User: The target is the MULE transposase domain-containing protein from Plectus sambesii.

Target sequence: MNFLLHNSGVDDENRVLMFGTTNSVASLSRSAKIHADGTFRITPAPFKQFYVLHYEENNKLYPGVFVLLPGKTKRLYDKMLQTLQTFCRYEVMSVVTDFEFQAIQSFGDVFGVPVEGCYFHFAQAIMKNA

Starting binder: NKEWITVLGAIILPIASEYDKDGKEISRAYIFIILENKKGEIKAPLIPVTYSDDKEIKKFAEKEKKKIVKEYKKKGIKVEVKN

Predicted starting complex, target first:
Amino acid sequence: MNFLLHNSGVDDENRVLMFGTTNSVASLSRSAKIHADGTFRITPAPFKQFYVLHYEENNKLYPGVFVLLPGKTKRLYDKMLQTLQTFCRYEVMSVVTDFEFQAIQSFGDVFGVPVEGCYFHFAQAIMKNA
Amino acid sequence: NKEWITVLGAIILPIASEYDKDGKEISRAYIFIILENKKGEIKAPLIPVTYSDDKEIKKFAEKEKKKIVKEYKKKGIKVEVKN
């Protein structure tokens, strides 16, 4: 099974690991809307964030690509998305991501499509902790 | 030297949570076990699971991690666990 998509290398100070299958990448590439969000709770050292890009199919969201990132900087999001574009051409027309400015800017810069933050996911997380 | 594998960690990625008519949680997740050899090559077995609370999913993650460690040791491969 071809689950590892990218390993920037053990010597990379800004190491990025990307996971998915050939089929999940193909599905992501065909999706007009990409949904992406990250989590910081269950991320193994030395990584800081586990980030997931989802495709939409039959009005449901499915994970397409899973990414381990060493931080939350725009440069790291750019690196992730530029690497993602080496796999195939994406038909994406818009992106919904969590409400993080560096991610919003990166998706906008790299894909050149409208990007919006999702307050719904952020608000639900706050209410769950209350 | 001998082949080595490092278990970098196990990741619990929630996929979806559903609730039955009684309000009981039926949740799905992936458990990712991330393995690295001495050359920096990565494998990430993907295990889909169904669970009803945080304690159960953490127990499944530990169980799957131990299972992989046992399988590599059975093959004579040295295993380091970082997490």

Expert: All structures here are predictions, and computation rather than measurement decides whether a mutation strengthens, weakens or maintains binding.

User: What does Glu36→Gly do? This binder glutamate forms a salt bridge with the target's Arg15.

Expert: Predicted affinity decreases, so the starting design remains the current lead. The mutant cannot be placed reliably on the target. The salt bridge goes, but glycine's flexibility may matter more, loosening the binder's third strand.

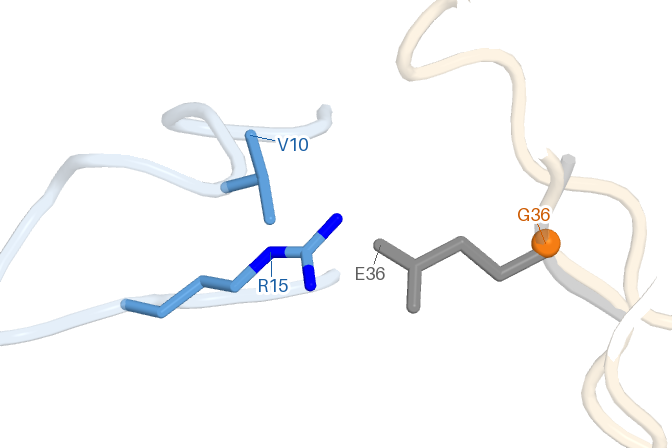
Glu36→Gly overlaid on the earlier pose near Val10 and Arg15, with the old side chain gray, the new orange and target residues blue. Only one of the repeated predictions is pictured each time, with dashes for its possible hydrogen bonds; a bond that most other predictions lack is treated as absent in the text.

User: And Phe32→Leu, on the same strand? The ring rests against target Phe3 and Phe50.

Expert: The calculation strongly favors it, and it becomes the current lead. Leucine touches target Phe3 and Phe19. A smaller, still hydrophobic side chain probably fits more easily among these aromatic rings.

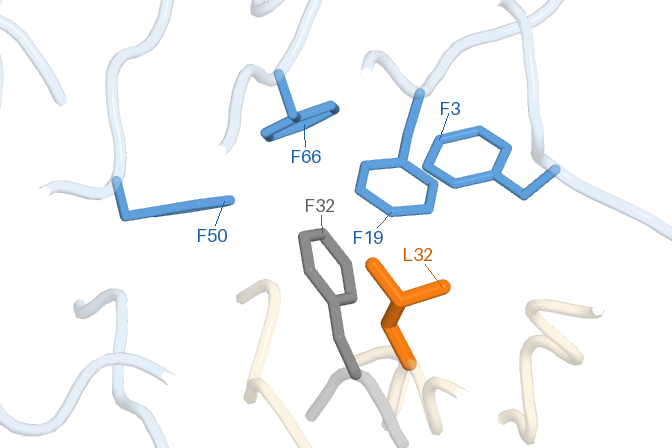
Phe32→Leu with target Phe3, Phe19, Phe50 and Phe66.

User: What about Leu8→Lys with Asp22→Asn? Leu8, on the first strand, grazes target Pro44 and Ala45, while loop residue Asp22 has no lasting contact.

Expert: The pair is disfavored and is not kept. Lys8 grazes the same residues and Asn22 stays clear of the target, so the contacts explain nothing, and neither mutation can be singled out.

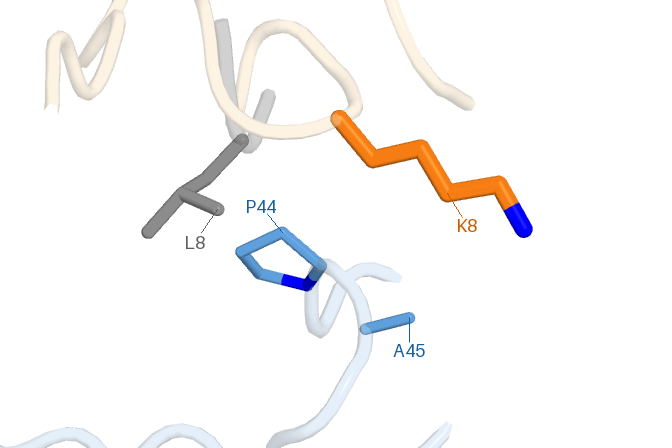
Leu8→Lys beside target Pro44 and Ala45.

User: Ala10 sits in a binder loop without consistently touching the target. How does Ala10→Pro fare?

Expert: Predicted affinity increases greatly, making this the current lead. The binder shifts, and Pro10 meets target Asn129 through packing and a backbone hydrogen bond. Binder Ile12 bonds similarly with target Met127, and binder Leu13 reaches target Ile126, although binder Ile11 leaves target Leu68. Proline may stiffen the loop into a shape that suits the target's C-terminal stretch.

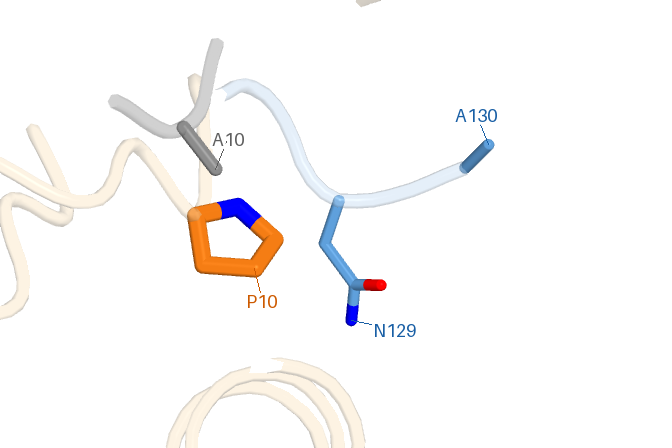
Ala10→Pro beside target Asn129 and Ala130.

User: Next is Ile12→Thr with Pro45→Ile. Ile12, on the second strand, has that packing and backbone bond with target Met127. Loop residue Pro45 brushes target Met1 and Phe3.

Expert: A large decrease in predicted affinity rules the pair out, and no dependable pose emerges. Losing either isoleucine's hydrophobic surface or proline's rigidity could be responsible.

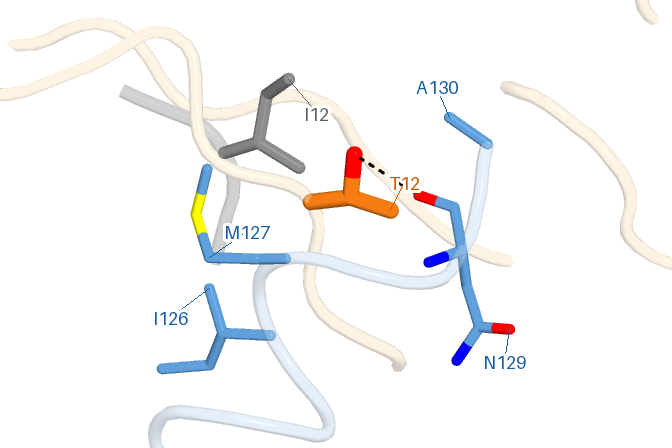
Ile12→Thr near target Ile126, Met127, Asn129 and Ala130.

User: And Leu13→Phe? The leucine nestles among target Phe3, Phe50, Phe66 and Ile126.

Expert: It is strongly disfavored, so leucine stays. The ring keeps target Phe50 and Phe66 and reaches Val52, His54, Pro63 and Ala123, but binder Pro10 and Ile12 lose their backbone bonds to the target. Its bulk probably pushes the neighboring contacts out of alignment.

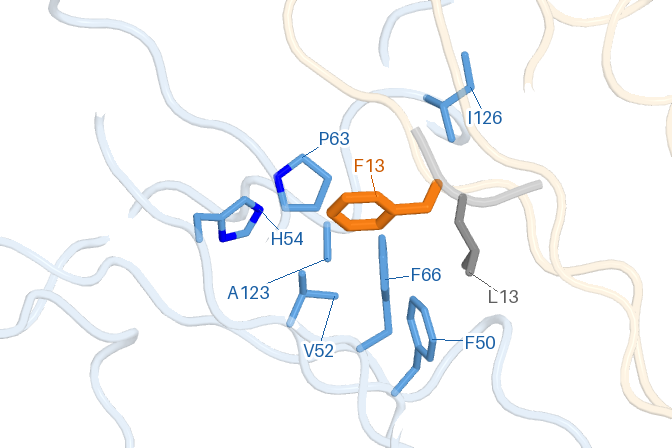
Leu13→Phe among target Phe50, Val52, His54, Pro63, Phe66, Ala123 and Ile126.

User: What happens with Tyr30→Met and Gly40→Gln? Tyr30, on the third strand, lies against target Phe3, Thr21 and Phe66. Gly40, on the fourth, hydrogen-bonds through its backbone to target Asn7 and Arg15.

Expert: Predicted affinity decreases sharply, and the current lead stands. The binding arrangement becomes uncertain. Methionine gives up aromatic packing, and glutamine may not tolerate the backbone shape glycine adopts; either could account for it.

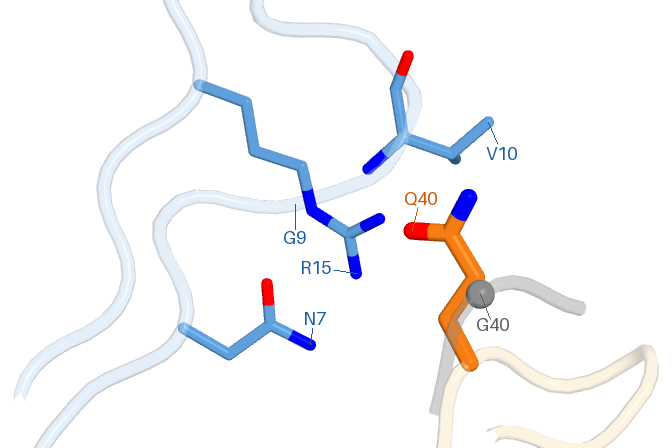
Gly40→Gln near target Asn7, Gly9, Val10 and Arg15.

User: Arg28, on the third strand, only skims target Tyr62. What about Arg28→Ile?

Expert: Predicted affinity is essentially unchanged, and the mutation is not adopted. Isoleucine makes no persistent contact, and binder Tyr30 lets go of target Thr21. Position 28 seems peripheral.

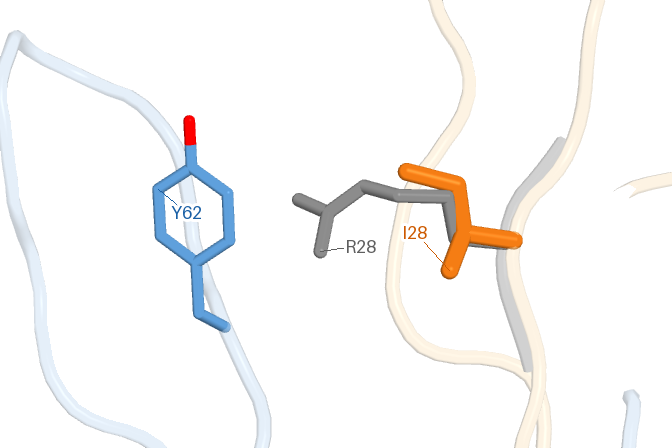
Arg28→Ile beside target Tyr62.

User: Now Glu36→Arg with Glu62→Gln. Glu36 pairs with target Arg15, and Glu62, in the binder's helix, hydrogen-bonds to target Asn129.

Expert: The calculation is indifferent, so both glutamates stay. Arg36 brushes target Ala45 and Pro46, Gln62 bonds to the backbone of target Ala130, and binder Gly40 loses its bond to target Asn7. The salt bridge appears dispensable in this pair, suggesting that glycine's earlier cost came from flexibility.

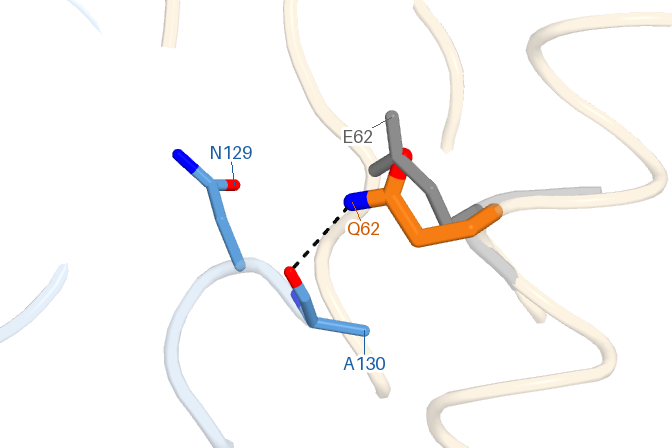
Glu62→Gln beside target Asn129 and Ala130.

User: How about Pro45→Val with Ala61→Val? Pro45 lightly touches target Met1 and Phe3, and helix residue Ala61 just reaches target Asn129.

Expert: This mutant is heavily disfavored and dropped. Neither valine holds a target contact. Binder Ala44 gains packing on target Phe3, but binder Ile15, Ala16 and Tyr30 lose target Pro63, Tyr62 and Phe3, respectively. A looser loop or a strained helix might reshape the binding face.

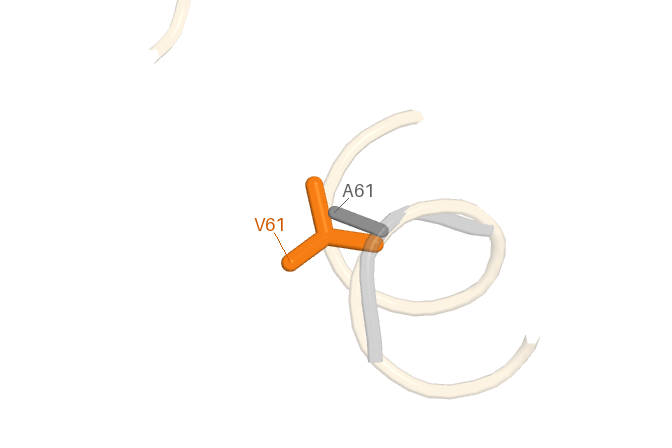
Ala61→Val with the old binder overlaid on the new pose and no target residue near enough to draw.

User: And Ile12→Leu alone, at the residue that packs and bonds with target Met127?

Expert: Predicted affinity decreases steeply, so isoleucine is retained. The binder moves, Leu12 disengages, and binder Pro10 and Leu13 lose target Asn129 and Ile126. Leucine is the same size, so isoleucine's shape probably matters: branching next to the backbone suits a strand.

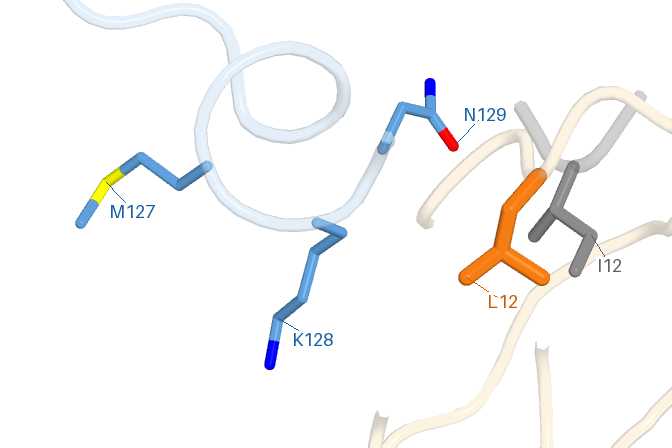
Ile12→Leu near target Met127, Lys128 and Asn129.

User: Helix residue Lys58 packs against target Asn129, with a hydrogen bond involving the backbone. What does Lys58→Thr do?

Expert: Little changes in predicted affinity, and lysine stays. Threonine leans on target Ala130 instead, while binder Pro10 loses its backbone bond to target Asn129. That bond alone seems to contribute little.

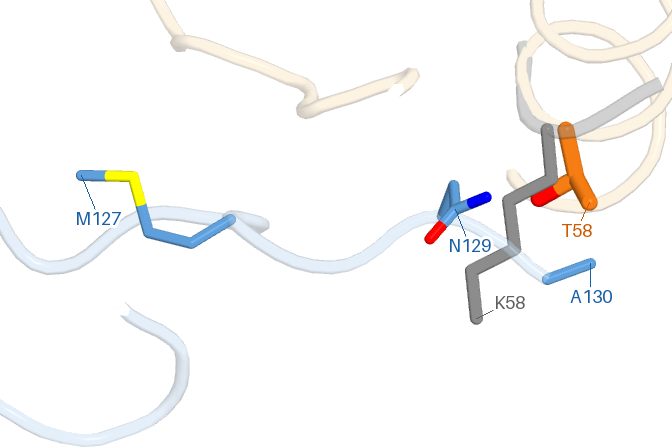
Lys58→Thr near target Met127, Asn129 and Ala130.

User: What of Ile15→Met, where the second strand rests on target Pro63?

Expert: The calculation disfavors it, leaving the current lead in place. Methionine turns to target Phe3 and Phe66, and binder Glu18 bonds to target Asn23. However, binder Pro14, Tyr30 and Leu46 lose target Ile126, Phe66 and Thr21, respectively. The longer side chain may intrude on its neighbors.

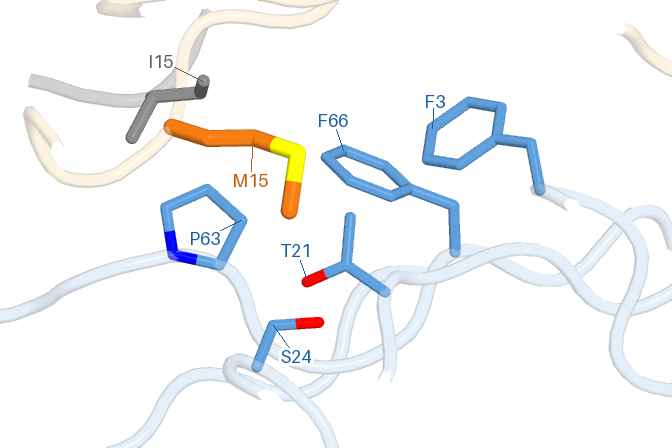
Ile15→Met among target Phe3, Thr21, Ser24, Pro63 and Phe66.

User: Consider Trp4→Lys with Leu8→Lys, both on the first strand. Trp4 has no regular target contact, and Leu8 grazes target Pro44 and Ala45.

Expert: Predicted affinity increases, and this mutant takes over as the current lead. Lys4 stays off the target, while Lys8 packs on target Pro44 and hydrogen-bonds to the backbone of Ala45. Binder Pro10 loses its backbone bond to target Asn129. Lysine's long stem and charged tip plausibly suit this loop, but Lys8 also appeared in a disfavored pair, so the gain cannot be assigned to it alone.

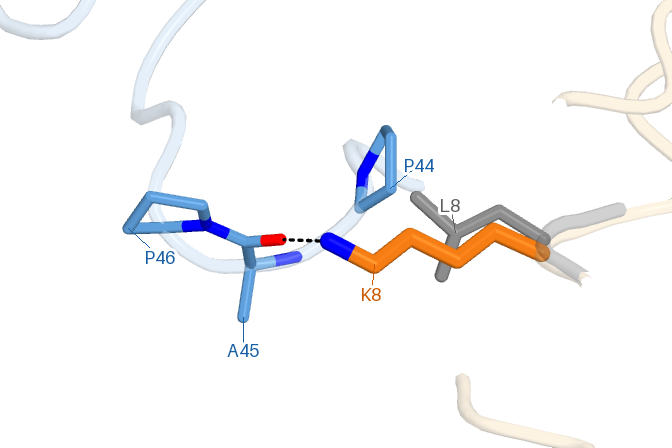
Leu8→Lys beside target Pro44, Ala45 and Pro46.

User: And Asn83→Arg? The binder's terminal residue makes glancing contact with target Pro44 and Ala45.

Expert: Predicted affinity holds level, and the mutation is left out. Arginine additionally skims target Lys128, Asn129 and Ala130, and binder Ile11 gains target Lys128. Such light touches from a chain end probably add little.

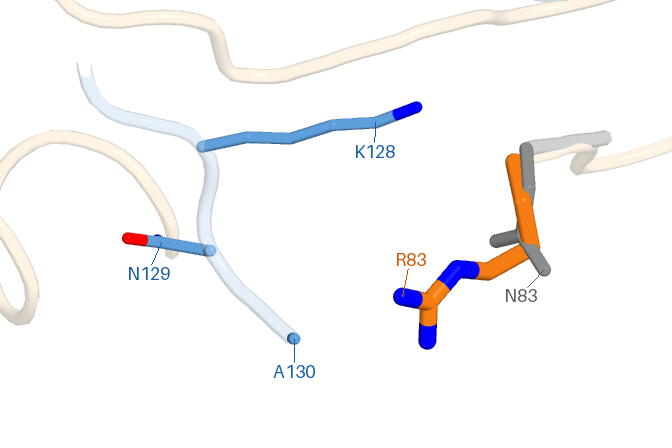
Asn83→Arg near target Lys128, Asn129 and Ala130.

User: What about Lys8→Arg with Glu41→Gln? Lys8 engages target Pro44 and Ala45, and Glu41, on the fourth strand, brushes target Asn7.

Expert: The pair is neither favored nor disfavored, so the current lead remains. Both replacements reproduce the old contacts, probably because arginine, like lysine, offers a long stem and a hydrogen-bond donor.

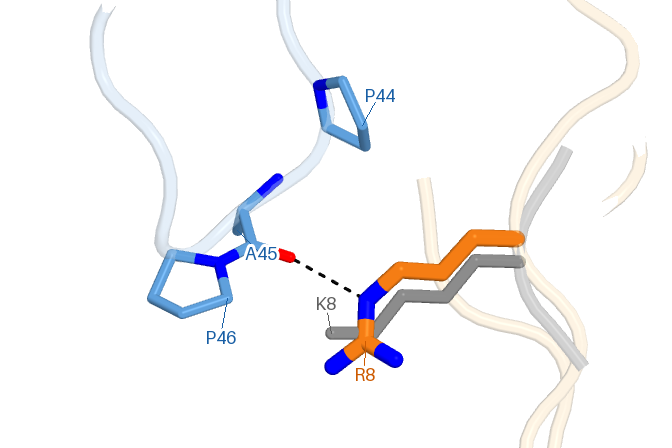
Lys8→Arg beside target Pro44, Ala45 and Pro46.

User: Ile34, on the third strand, packs against target Phe19. How does Ile34→Ser come out?

Expert: It brings a large decrease in predicted affinity and is rejected. No trustworthy pose is found. Small, polar serine likely leaves a gap against the aromatic ring.

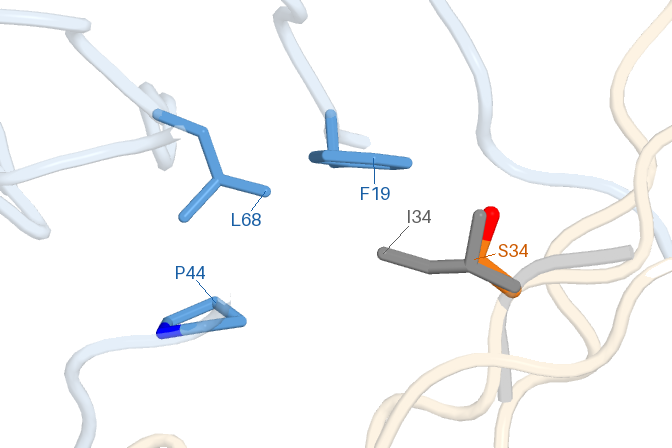
Ile34→Ser near target Phe19, Pro44 and Leu68.

User: And Ile11→Met with Leu46→Ala? Ile11, on the second strand, contacts target Pro44 and Phe50. Loop residue Leu46 covers target Met1, Phe3 and Thr21 and bonds backbone to backbone with Met1.

Expert: Predicted affinity decreases, so neither is kept. Met11 adds target Ile42, while Ala46 keeps the backbone bond but packs only on target Phe3. Binder Leu13, Tyr30 and Leu32 also shed contacts. Thinner hydrophobic packing is a plausible cause, though the mutations are not separated.

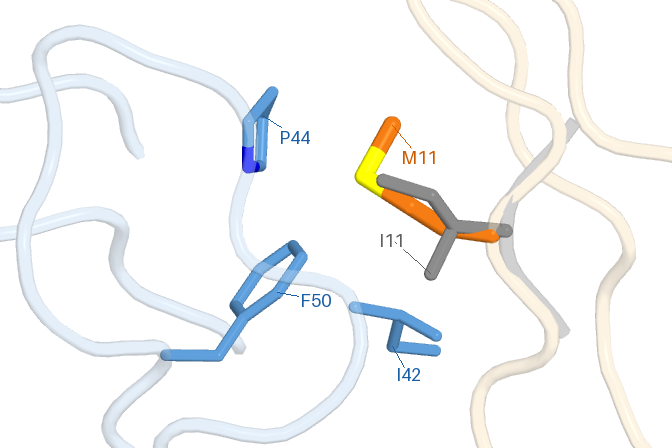
Ile11→Met among target Ile42, Pro44 and Phe50.

User: What does the reversal Leu32→Phe do? Leucine now sits against target Phe3, Phe19 and Phe50.

Expert: It is strongly disfavored, and leucine stays. Phenylalanine touches the same rings, but binder Lys8 loses packing on target Pro44, and binder Tyr30 and Leu46 lose target Thr21, despite new contacts near the target's C-terminus. Again, the ring seems too bulky here.

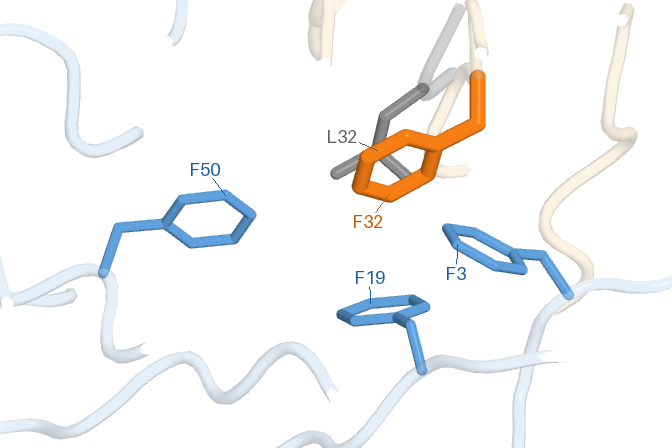
Leu32→Phe among target Phe3, Phe19 and Phe50.

User: Which design is best overall?

Expert: The one carrying Phe32→Leu, Ala10→Pro, Trp4→Lys and Leu8→Lys. Its modelled interface is confident, and its predicted affinity is far above the starting design's.

Final binder: NKEKITVKGPIILPIASEYDKDGKEISRAYILIILENKKGEIKAPLIPVTYSDDKEIKKFAEKEKKKIVKEYKKKGIKVEVKN

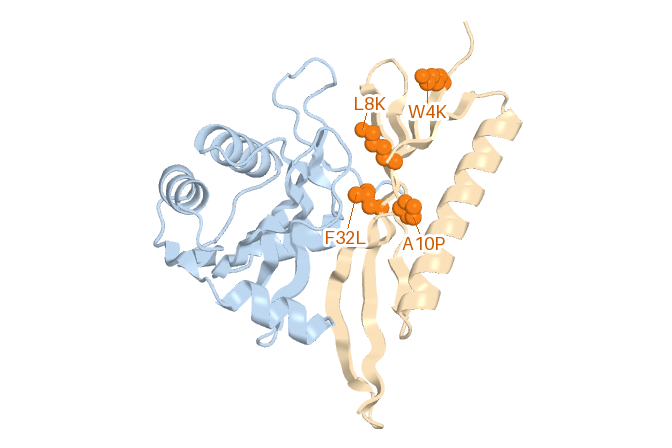
The final complex, with the target pale blue, the binder pale orange and side chains that differ from the start as orange spheres.

User: What does this target want from a binder?

Expert: The predictions favor well-fitted hydrophobic side chains over the target's Phe3, Phe19, Phe50 and Phe66. On the binder, that means leucine at 13 and 32 and isoleucine at 34, supported by Ile11, Ile15, Tyr30, Ile42 and Leu46. Binder Gly40, Ala44 and Leu46 add backbone hydrogen bonds to the target's N-terminal region.

They also favor proline at binder position 10, isoleucine at 12, and lysine or arginine at 8, seen alongside Lys4. Binder positions 28, 58 and 83 appear tolerant.

The calculation argues against phenylalanine at binder positions 13 and 32, leucine at 12, methionine at 15, serine at 34 and glycine at 36. Replacing binder Pro45 also looks risky, though it changes only in pairs.